Interviewer: What chemical problem does this site on the DUF4375 domain-containing protein pose?

Designer: It combines strands, helices and loops, with nonpolar side chains lying among charged ones. A binder has to cover the greasy surface without burying polar groups that have no partner. The structures here are modelled, so every effect on binding is a prediction rather than a measurement.

Interviewer: The target sequence is: MTMAHEVLTVDDVLALVGELRPAANQLVRKSDVELGFVIYDAFSVRGLYDDYGSGNWGFSIALGGDAVVSTVLGRRLGIRGTRDEVRSALEAVDEYARLRLGPEYLAAHEAAYGS

The starting minibinder, 94 residues long, is: MGIETLEGYLNFLAWAAEPENPVAKKLMKVVNRLFKKLRKEAPSELTFEQFIRYLKMMKEVVQEALEKGTEEAVKEFEKKLDKIVDEIIKELNQ

The predicted pose of the binder on its target:
């Protein structure tokens, strides 16, 4: 099908999160509209589908229960939660996590899973 | 990395167990209370080694309590986590 821009289901998003393994783990299907995972064994990430407008997938990183990384929320997904936009949002989450953790943590994580 | 990341991870484990797990909300309340104590009494930034070590200790205790799922497990969880928090506070203030 050439209609690759369809809005993803929660299971489609979880499949994309699965492509980030071993960085992403502890994948949780919370409902038809909500999911979660842990990235680099450090940050918990939650994804939420909002069908307001034409359907969006937004992601947040929980930091002590009161902090949200707004740069990867809704607006980067624009008005649609399509495969390309969700993939881009997940890449942004990954980039944020890498910047916060730093090279020493990332090397240790890679050693634990890459060998 | 800050202690807020540890709290977020522990809350995620309990959140993932809701609503089926009857003690998940109680565990989150304990986590939130003890992390308020930790933030009040210790610096917020952790070294890499500290973060990995503390996360491993706390994750094991939360997972054990979720597996048991009883009121007794919540009480044991609170005692164990409180002891871990006290040790962290002492270590970070040395």
């Amino acid at each position: 099908m050439t209609m690759a821009h369809e809005v993803l289901t929660v299971d489609d998003v979880l499949a994309l999160v699965g492509e980030l393994r071993p960085a992403a783990n502890q994948l949780v299907r919370k409902s038809d509209v909500e999911l979660g995972f842990v990235i680099y064994d450090a940050f918990s990430v939650r994804g939420l589908y909002d069908d307001y407008g034409s359907g969006n997938w937004g992601f947040s990183i929980a930091l002590g229960g009161d902090a949200v990384v707004s740069t990867v929320l809704g607006r980067r997904l624009g008005i649609r939660g399509t495969r390309d936009e969700v993939r881009s949002a997940l890449e942004a989450v990954d980039e944020y996590a890498r910047l916060r953790l730093g090279p020493e943590y990332l090397a240790a994580h890679e050693a634990a899973y890459g060998s | 990395m800050g202690i807020e990341t540890l709290e977020g991870y522990l809350n995620f484990l309990a959140w993932a167990a809701e609503p089926e797990n009857p003690v998940a909300k109680k565990l989150m309340k304990v986590v939130n209370r003890l992390f308020k104590k930790l933030r009040k009494e210790a610096p917020s930034e952790l070294t890499f080694e500290q973060f990995i070590r503390y996360l491993k200790m706390m994750k094991e205790v939360v997972q054990e309590a979720l597996e048991k799922g009883t009121e007794e497990a919540v009480k044991e969880f609170e005692k164990k986590l409180d002891k871990i928090v006290d040790e962290i506070i002492k270590e970070l203030n040395q």

How do they meet?

Designer: The binder's first helix lays Tyr9, Phe12 and Trp15 across the target's strands and neighbouring loops, while Phe48 on its third helix meets a target helix. Each round changes the reference, meaning the best design so far.

Interviewer: Is a variant with E4A and E18D predicted to bind more strongly?

Designer: No, it appears to bind far more weakly. Binder Glu4 only grazes target Leu63 and Gly64, and Glu18, in a loop, makes a backbone hydrogen bond with target Lys30. The variant has no reliable pose, so contacts cannot show which change matters.

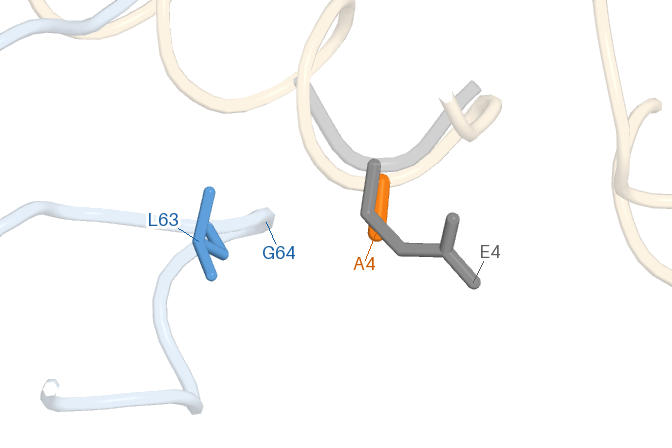
E4A near target Leu63 and Gly64, overlaid on the earlier pose, with the old side chain gray, the new one orange and target residues blue. Here and below, any dashes link polar atoms that lie close in one sampled model; the description keeps to bonds found in a majority of the models.

Interviewer: Do N11S and F48E push affinity up or down?

Designer: Far down, by prediction, with no dependable pose. Binder Asn11 has no steady contact, but Phe48 rests on target Tyr105 and Ala108. A carboxylate plausibly suits that nonpolar surface poorly, though the changes aren't tested apart.

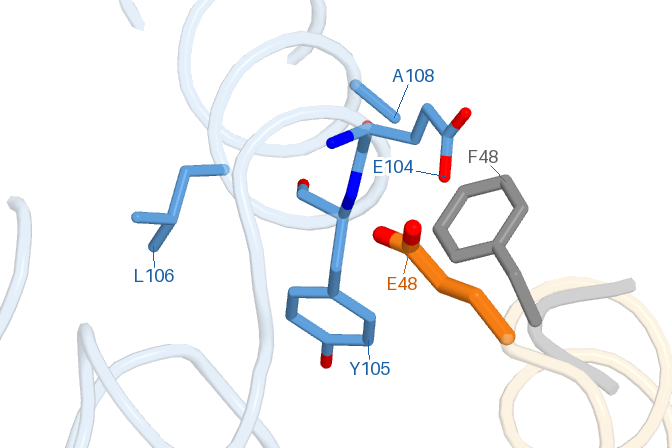
F48E beside target Tyr105 and Ala108, overlaid on the earlier pose.

Interviewer: Do E7K and Y9L make it bind better?

Designer: No, predicted binding stays about the same. Lys7 gives up Glu7's contact with target Gly64. Leu9 loses the tyrosine's hydrogen bond to target Gln26 and contact with Asp41, but keeps Val38 and reaches Ala42 and Phe43. Nonpolar packing may offset the losses. The reference stands.

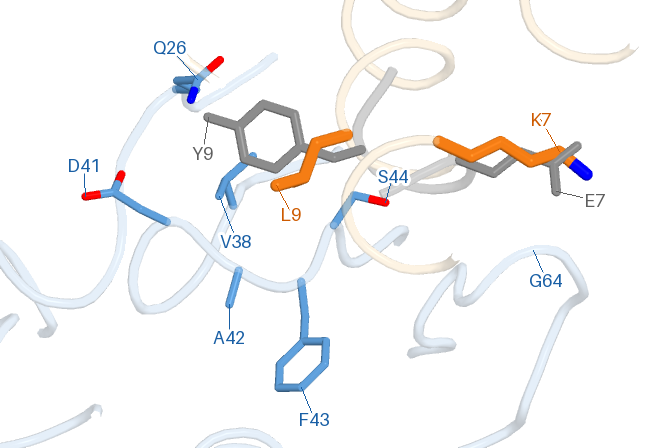
Y9L and E7K with target Gln26, Val38, Ala42, Phe43 and Gly64.

Interviewer: Could T5S, E7A and L13K boost binding?

Designer: No, they likely reduce it. In the reference, binder Thr5 touches target Ala42, Glu7 touches Gly64 and Leu13 brushes Gln26. The changes trim two side chains and add a charge to the first helix, but without a trustworthy pose the cause stays open.

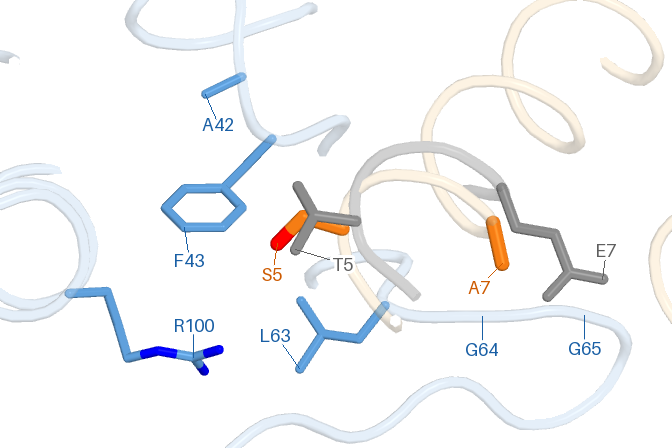
T5S and E7A near target Ala42, Phe43 and Gly64.

Interviewer: Is binding preserved, improved or reduced after Y9F and F48M?

Designer: Greatly reduced, the models suggest, and the pose is uncertain. Phe9 lacks the hydroxyl available to bond with target Gln26, and Met48 replaces the ring against target Tyr105 with a flexible chain. The Leu9 variant does without that bond, which casts some suspicion on position 48.

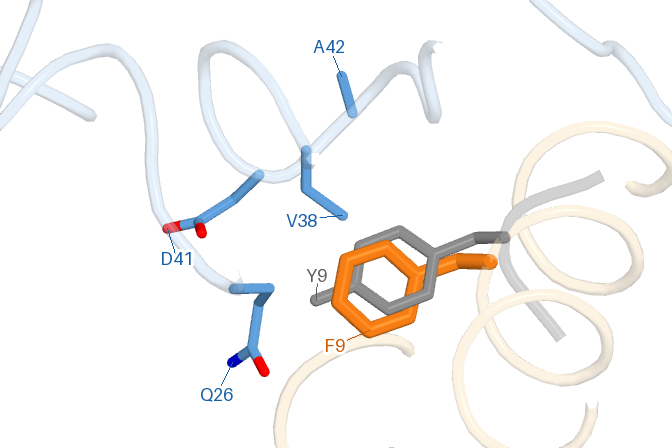
Y9F among target Gln26, Val38, Asp41 and Ala42.

Interviewer: How do F12P and F48L affect affinity?

Designer: Predicted affinity falls sharply, and no clear pose emerges. Binder Phe12 covers target Val28, Gly36, Phe37, Val38 and Ser44. Proline removes that ring and may distort the helix, while Leu48 removes the ring facing target Tyr105.

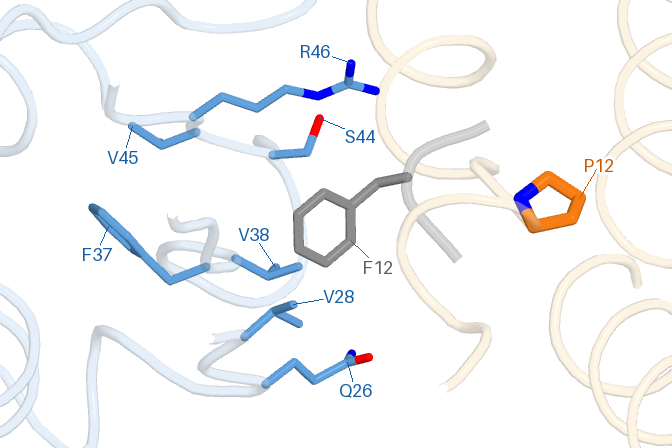
F12P over target Val28, Phe37, Val38 and Ser44, overlaid on the earlier pose.

Interviewer: Is the variant with L6Q and F51K expected to bind more strongly?

Designer: No, far more weakly, with no settled pose. Binder Leu6 has no steady target contact, and Phe51 just skims target Ala42 and Tyr105, so contacts explain little. Making both polar might disturb the binder's own packing.

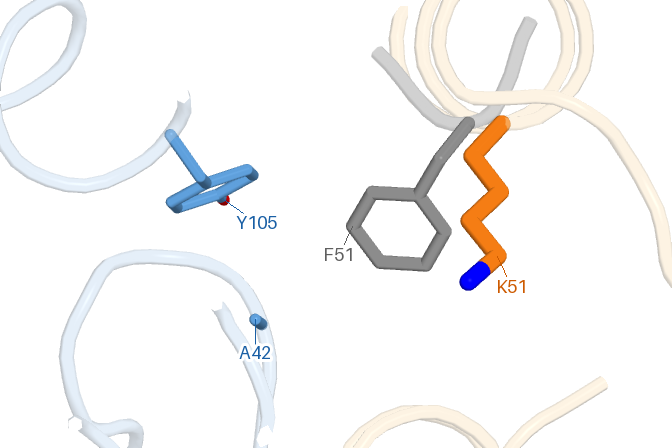
F51K near target Ala42 and Tyr105, overlaid on the earlier pose.

Interviewer: Which way do F12I and F48Y move affinity?

Designer: Steeply down in the prediction, again without a reliable pose. Branched Ile12 probably cannot cover the target strand around Phe37 as a flat ring does. Tyr48 adds a hydroxyl near target Tyr105, and its effect cannot be separated here.

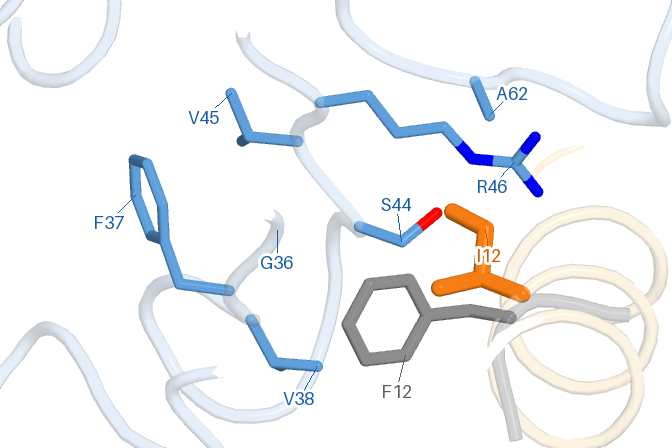
F12I over target Gly36, Phe37, Val38 and Ser44, overlaid on the earlier pose.

Interviewer: Does pairing E4A with I52R help binding?

Designer: Yes, predicted binding goes up, and this becomes the reference. Ala4 settles against target Gly64, which Glu4 only grazes. Unlike Ile52, Arg52 reaches target Tyr105 and Ala108, perhaps helped by its length. Binder Thr5 gains a hydrogen bond to the target's Leu63 backbone, and Phe48 adds target Glu104. Credit stays with the pair, though E18D now looks the likelier problem in the first round.

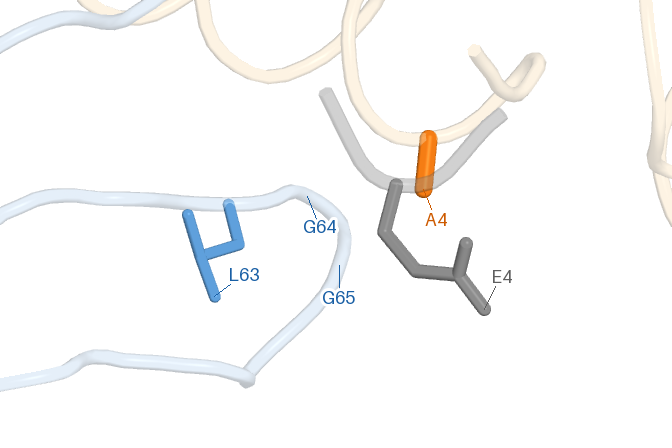
E4A beside target Leu63, Gly64 and Gly65.

Interviewer: Might T5A, F35M and K80R strengthen binding?

Designer: No, they likely weaken it. Ala5 still touches target Phe43 but has no hydroxyl for the Leu63 backbone. Binder positions 35 and 80 have no steady target contact before or after. Binder Asn11 gains a bond to target Arg46, while Arg52 loses target Tyr105, so the missing hydroxyl may be only part of the cause.

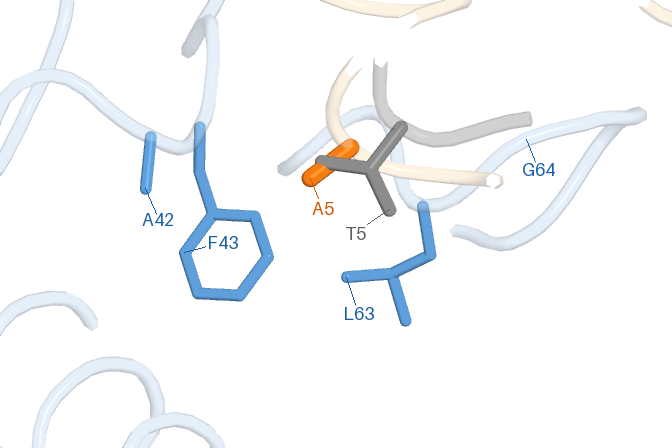
T5A near target Phe43 and Leu63.

Interviewer: After A4E and R52M, is binding preserved, improved or reduced?

Designer: Reduced, as modelled. Glu4 only skims target Gly64, and Met52 leaves target Tyr105 and Ala108 for a faint contact with Asp41. Binder Thr5 also loses its bond to the target backbone. This supports keeping Ala4 and Arg52 without telling them apart.

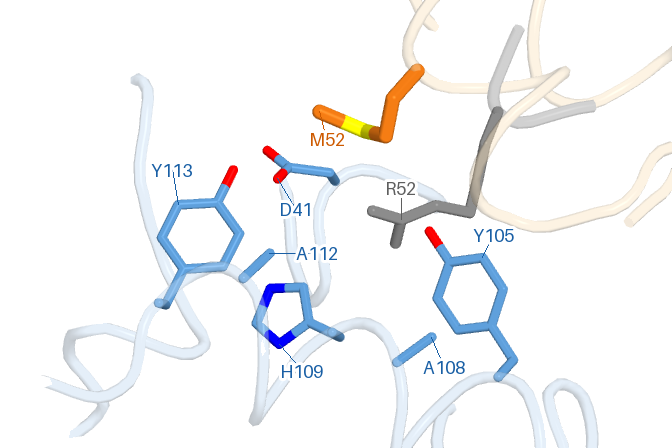
R52M with target Asp41, Tyr105 and Ala108.

Interviewer: What do M1V, F48Y and F51H do to affinity?

Designer: Computed affinity increases, and all three carry forward. Val1 keeps target Leu101 and adds Tyr105. Tyr48 trades target Glu104 for Ala108, His109 and Ala112, retaining Tyr105. His51 leaves target Ala42 but hydrogen-bonds to the Asp41 backbone, which a phenyl ring cannot do. Together these seem to outweigh losses, including binder Thr5's hydrogen bond and Arg52's contact with target Tyr105.

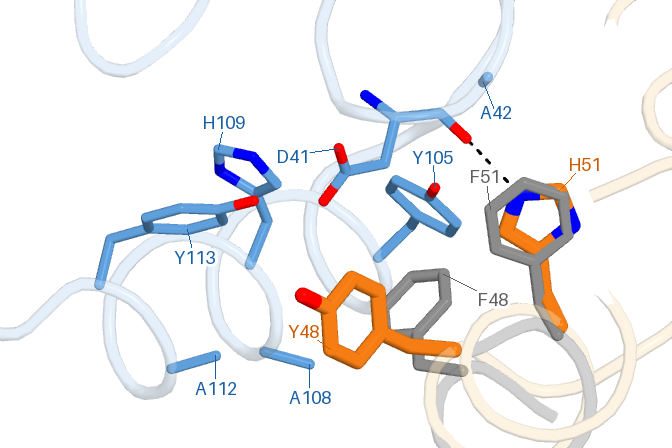
F48Y and F51H with target Asp41, Tyr105, His109 and Ala112, the old binder overlaid on the new pose.

Interviewer: Are A4L and F12S predicted to give stronger binding?

Designer: No, much weaker binding. Leu4 does touch target Gly64, but Ser12 hardly reaches target Val38 and Ser44, leaving Val28, Gly36 and Phe37 altogether. That lost cover is the likelier cause, despite a bond gained between binder Tyr9 and target Gln26.

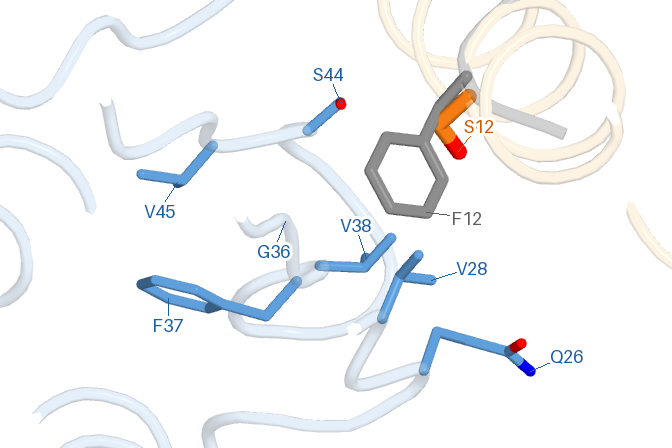
F12S over target Val28, Gly36, Phe37, Val38 and Ser44.

Interviewer: Do Y9W and F12L send affinity up or down?

Designer: Down, it is predicted. Trp9 keeps target Val38 and Asp41, adds Gln26 and bonds to the Asp41 backbone. Leu12, however, holds only target Phe37 and Ser44, and binder His51 loses target Tyr105. Being nonpolar is apparently not enough at position 12.

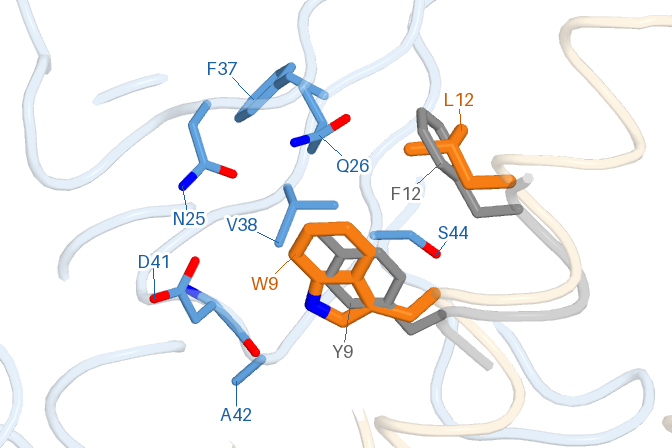
F12L and Y9W with target Gln26, Phe37, Val38, Asp41 and Ser44.

Interviewer: Do F12W and R39K improve binding?

Designer: No, it is expected to bind far worse. Binder position 39 has no steady target contact either way. Trp12 keeps most of the phenylalanine's partners, exchanging target Gly36 for Gln26. That hardly explains so large a drop, though the bulkier ring may fit poorly.

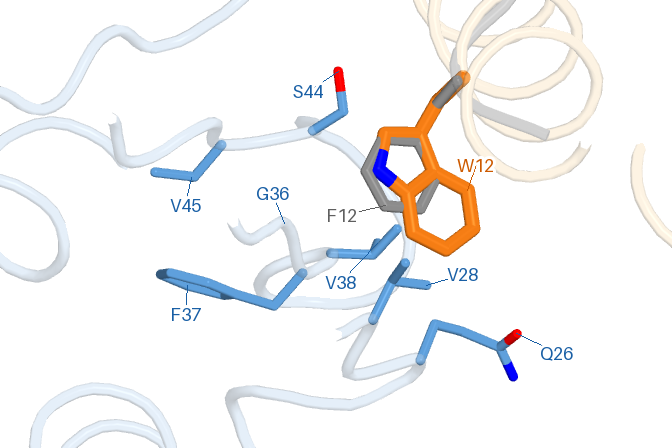
F12W over target Gln26, Val28, Gly36, Phe37 and Val38.

Interviewer: Could E7P, Y9S and Y48F boost binding?

Designer: No, they likely cut it severely. Pro7 touches target Gly64 but loses Glu7's bond to the Gly65 backbone, and may strain the helix. Ser9 leaves target Val38 and only brushes Asp41 and Ala42. Binder His51 loses its backbone bond too. Phe48 keeps the tyrosine's contacts, so the first helix seems the likelier source.

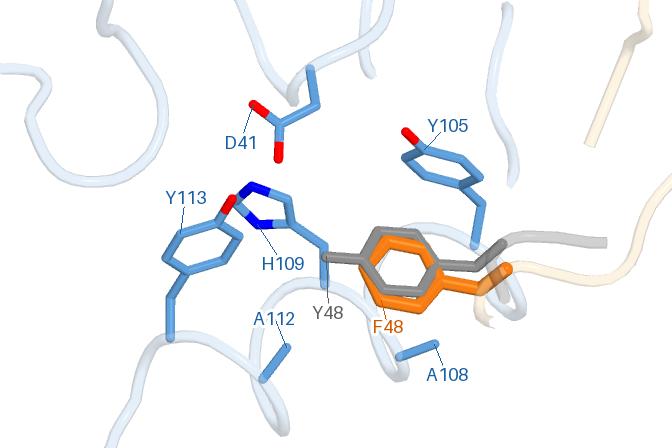
Y48F against target Tyr105, Ala108, His109 and Ala112.

Interviewer: Do F12R and A16Q preserve, improve or reduce binding?

Designer: They reduce it greatly in the prediction. Arg12 bonds to the target's Gln26 backbone but loses Val28 and Gly36, and puts a charge on a largely nonpolar patch. Gln16 keeps target Val28 and adds a backbone bond with Lys30. Binder Tyr9 and Tyr48 also gain bonds, to target Gln26 and Asp41 respectively, yet these apparently cannot compensate.

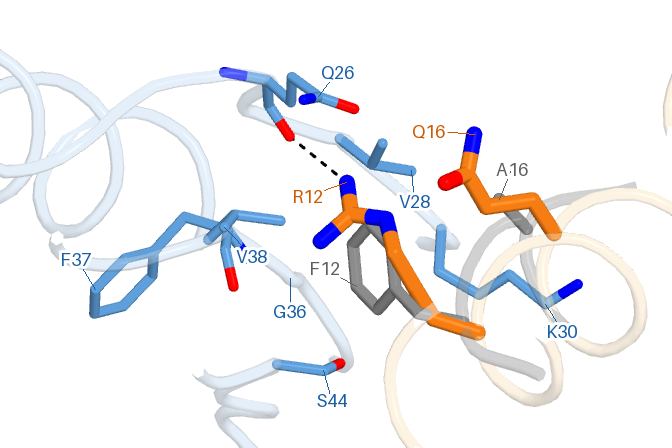
F12R and A16Q with target Gln26, Val28, Lys30 and Phe37.

Interviewer: What is the effect of A14L and H51Q on affinity?

Designer: Predicted affinity increases, making this the reference. Gln51 keeps the bond to the target's Asp41 backbone while releasing Tyr105. Binder Tyr48 now touches and hydrogen-bonds to target Asp41, and Tyr9 shifts from Asp41 to Gln26. Position 14 has no steady target contact before or after, though leucine might support the binder's fold. Neither change earns credit alone.

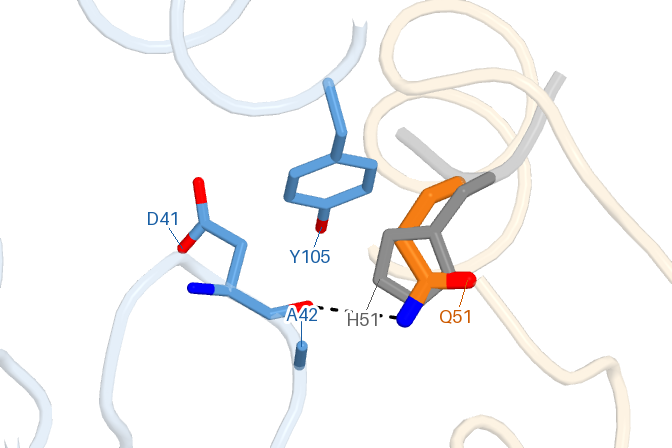
H51Q near target Asp41, Ala42 and Tyr105.

Interviewer: Is a variant with V1F, E18N and Q51R predicted to bind more strongly?

Designer: No, it appears to bind more weakly. Phe1 keeps target Leu101 and Tyr105, and Asn18 keeps the backbone bond with target Lys30. Arg51 retains the Asp41 backbone bond and adds one to target Ala42, but binder Tyr48 loses its hold on Asp41 and Tyr9 leaves target Gln26. The longer arginine may unsettle its neighbours.

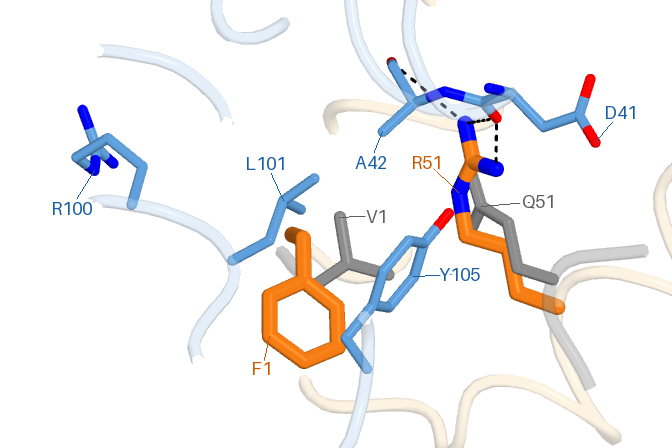
V1F and Q51R with target Asp41, Ala42, Leu101 and Tyr105.

Interviewer: Which design comes out best overall?

Designer: The one carrying M1V, E4A, A14L, F48Y, F51Q and I52R. It is predicted to bind far better than the start, with a confidently modelled interface.

Its sequence is: VGIATLEGYLNFLLWAAEPENPVAKKLMKVVNRLFKKLRKEAPSELTYEQQRRYLKMMKEVVQEALEKGTEEAVKEFEKKLDKIVDEIIKELNQ

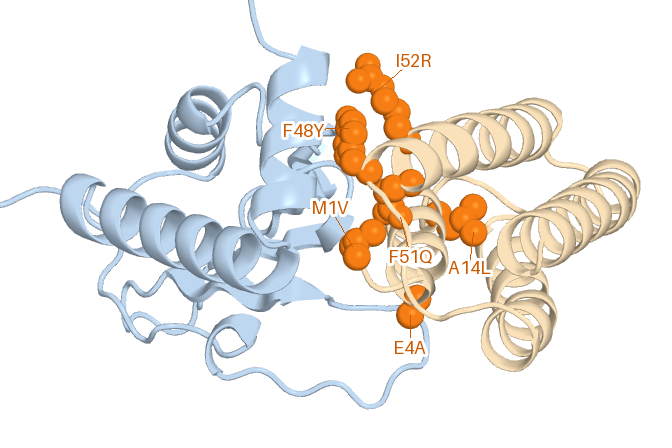
The final complex, with the target pale blue, the binder pale orange and side chains differing from the start as orange spheres.

Interviewer: So what does this target want from a binder?

Designer: The predictions favor phenylalanine at binder position 12, covering target Val28, Gly36 to Val38 and Ser44. Every variant replacing it fares worse, though each carries another change. Binder Trp15 and Ala16, never tested alone, extend that cover, and Trp15 and Glu18 make backbone bonds with target Lys30. Position 9 seems to want a sizeable, mostly nonpolar side chain against target Val38.

On the third helix, they favor an aromatic ring at 48, with tyrosine spanning target Tyr105 to Ala112 and bonding to Asp41, and a neutral hydrogen-bond donor at 51 for the Asp41 backbone. Binder Val1, Ala4 and Thr5 meet target Leu101, Gly64 and Phe43 respectively. Arg52 is retained, but has no steady contact in the final model.

The predictions argue against proline in the first helix, small or charged residues at 12, losing the ring at 48, and trading broad nonpolar cover for extra hydrogen bonds.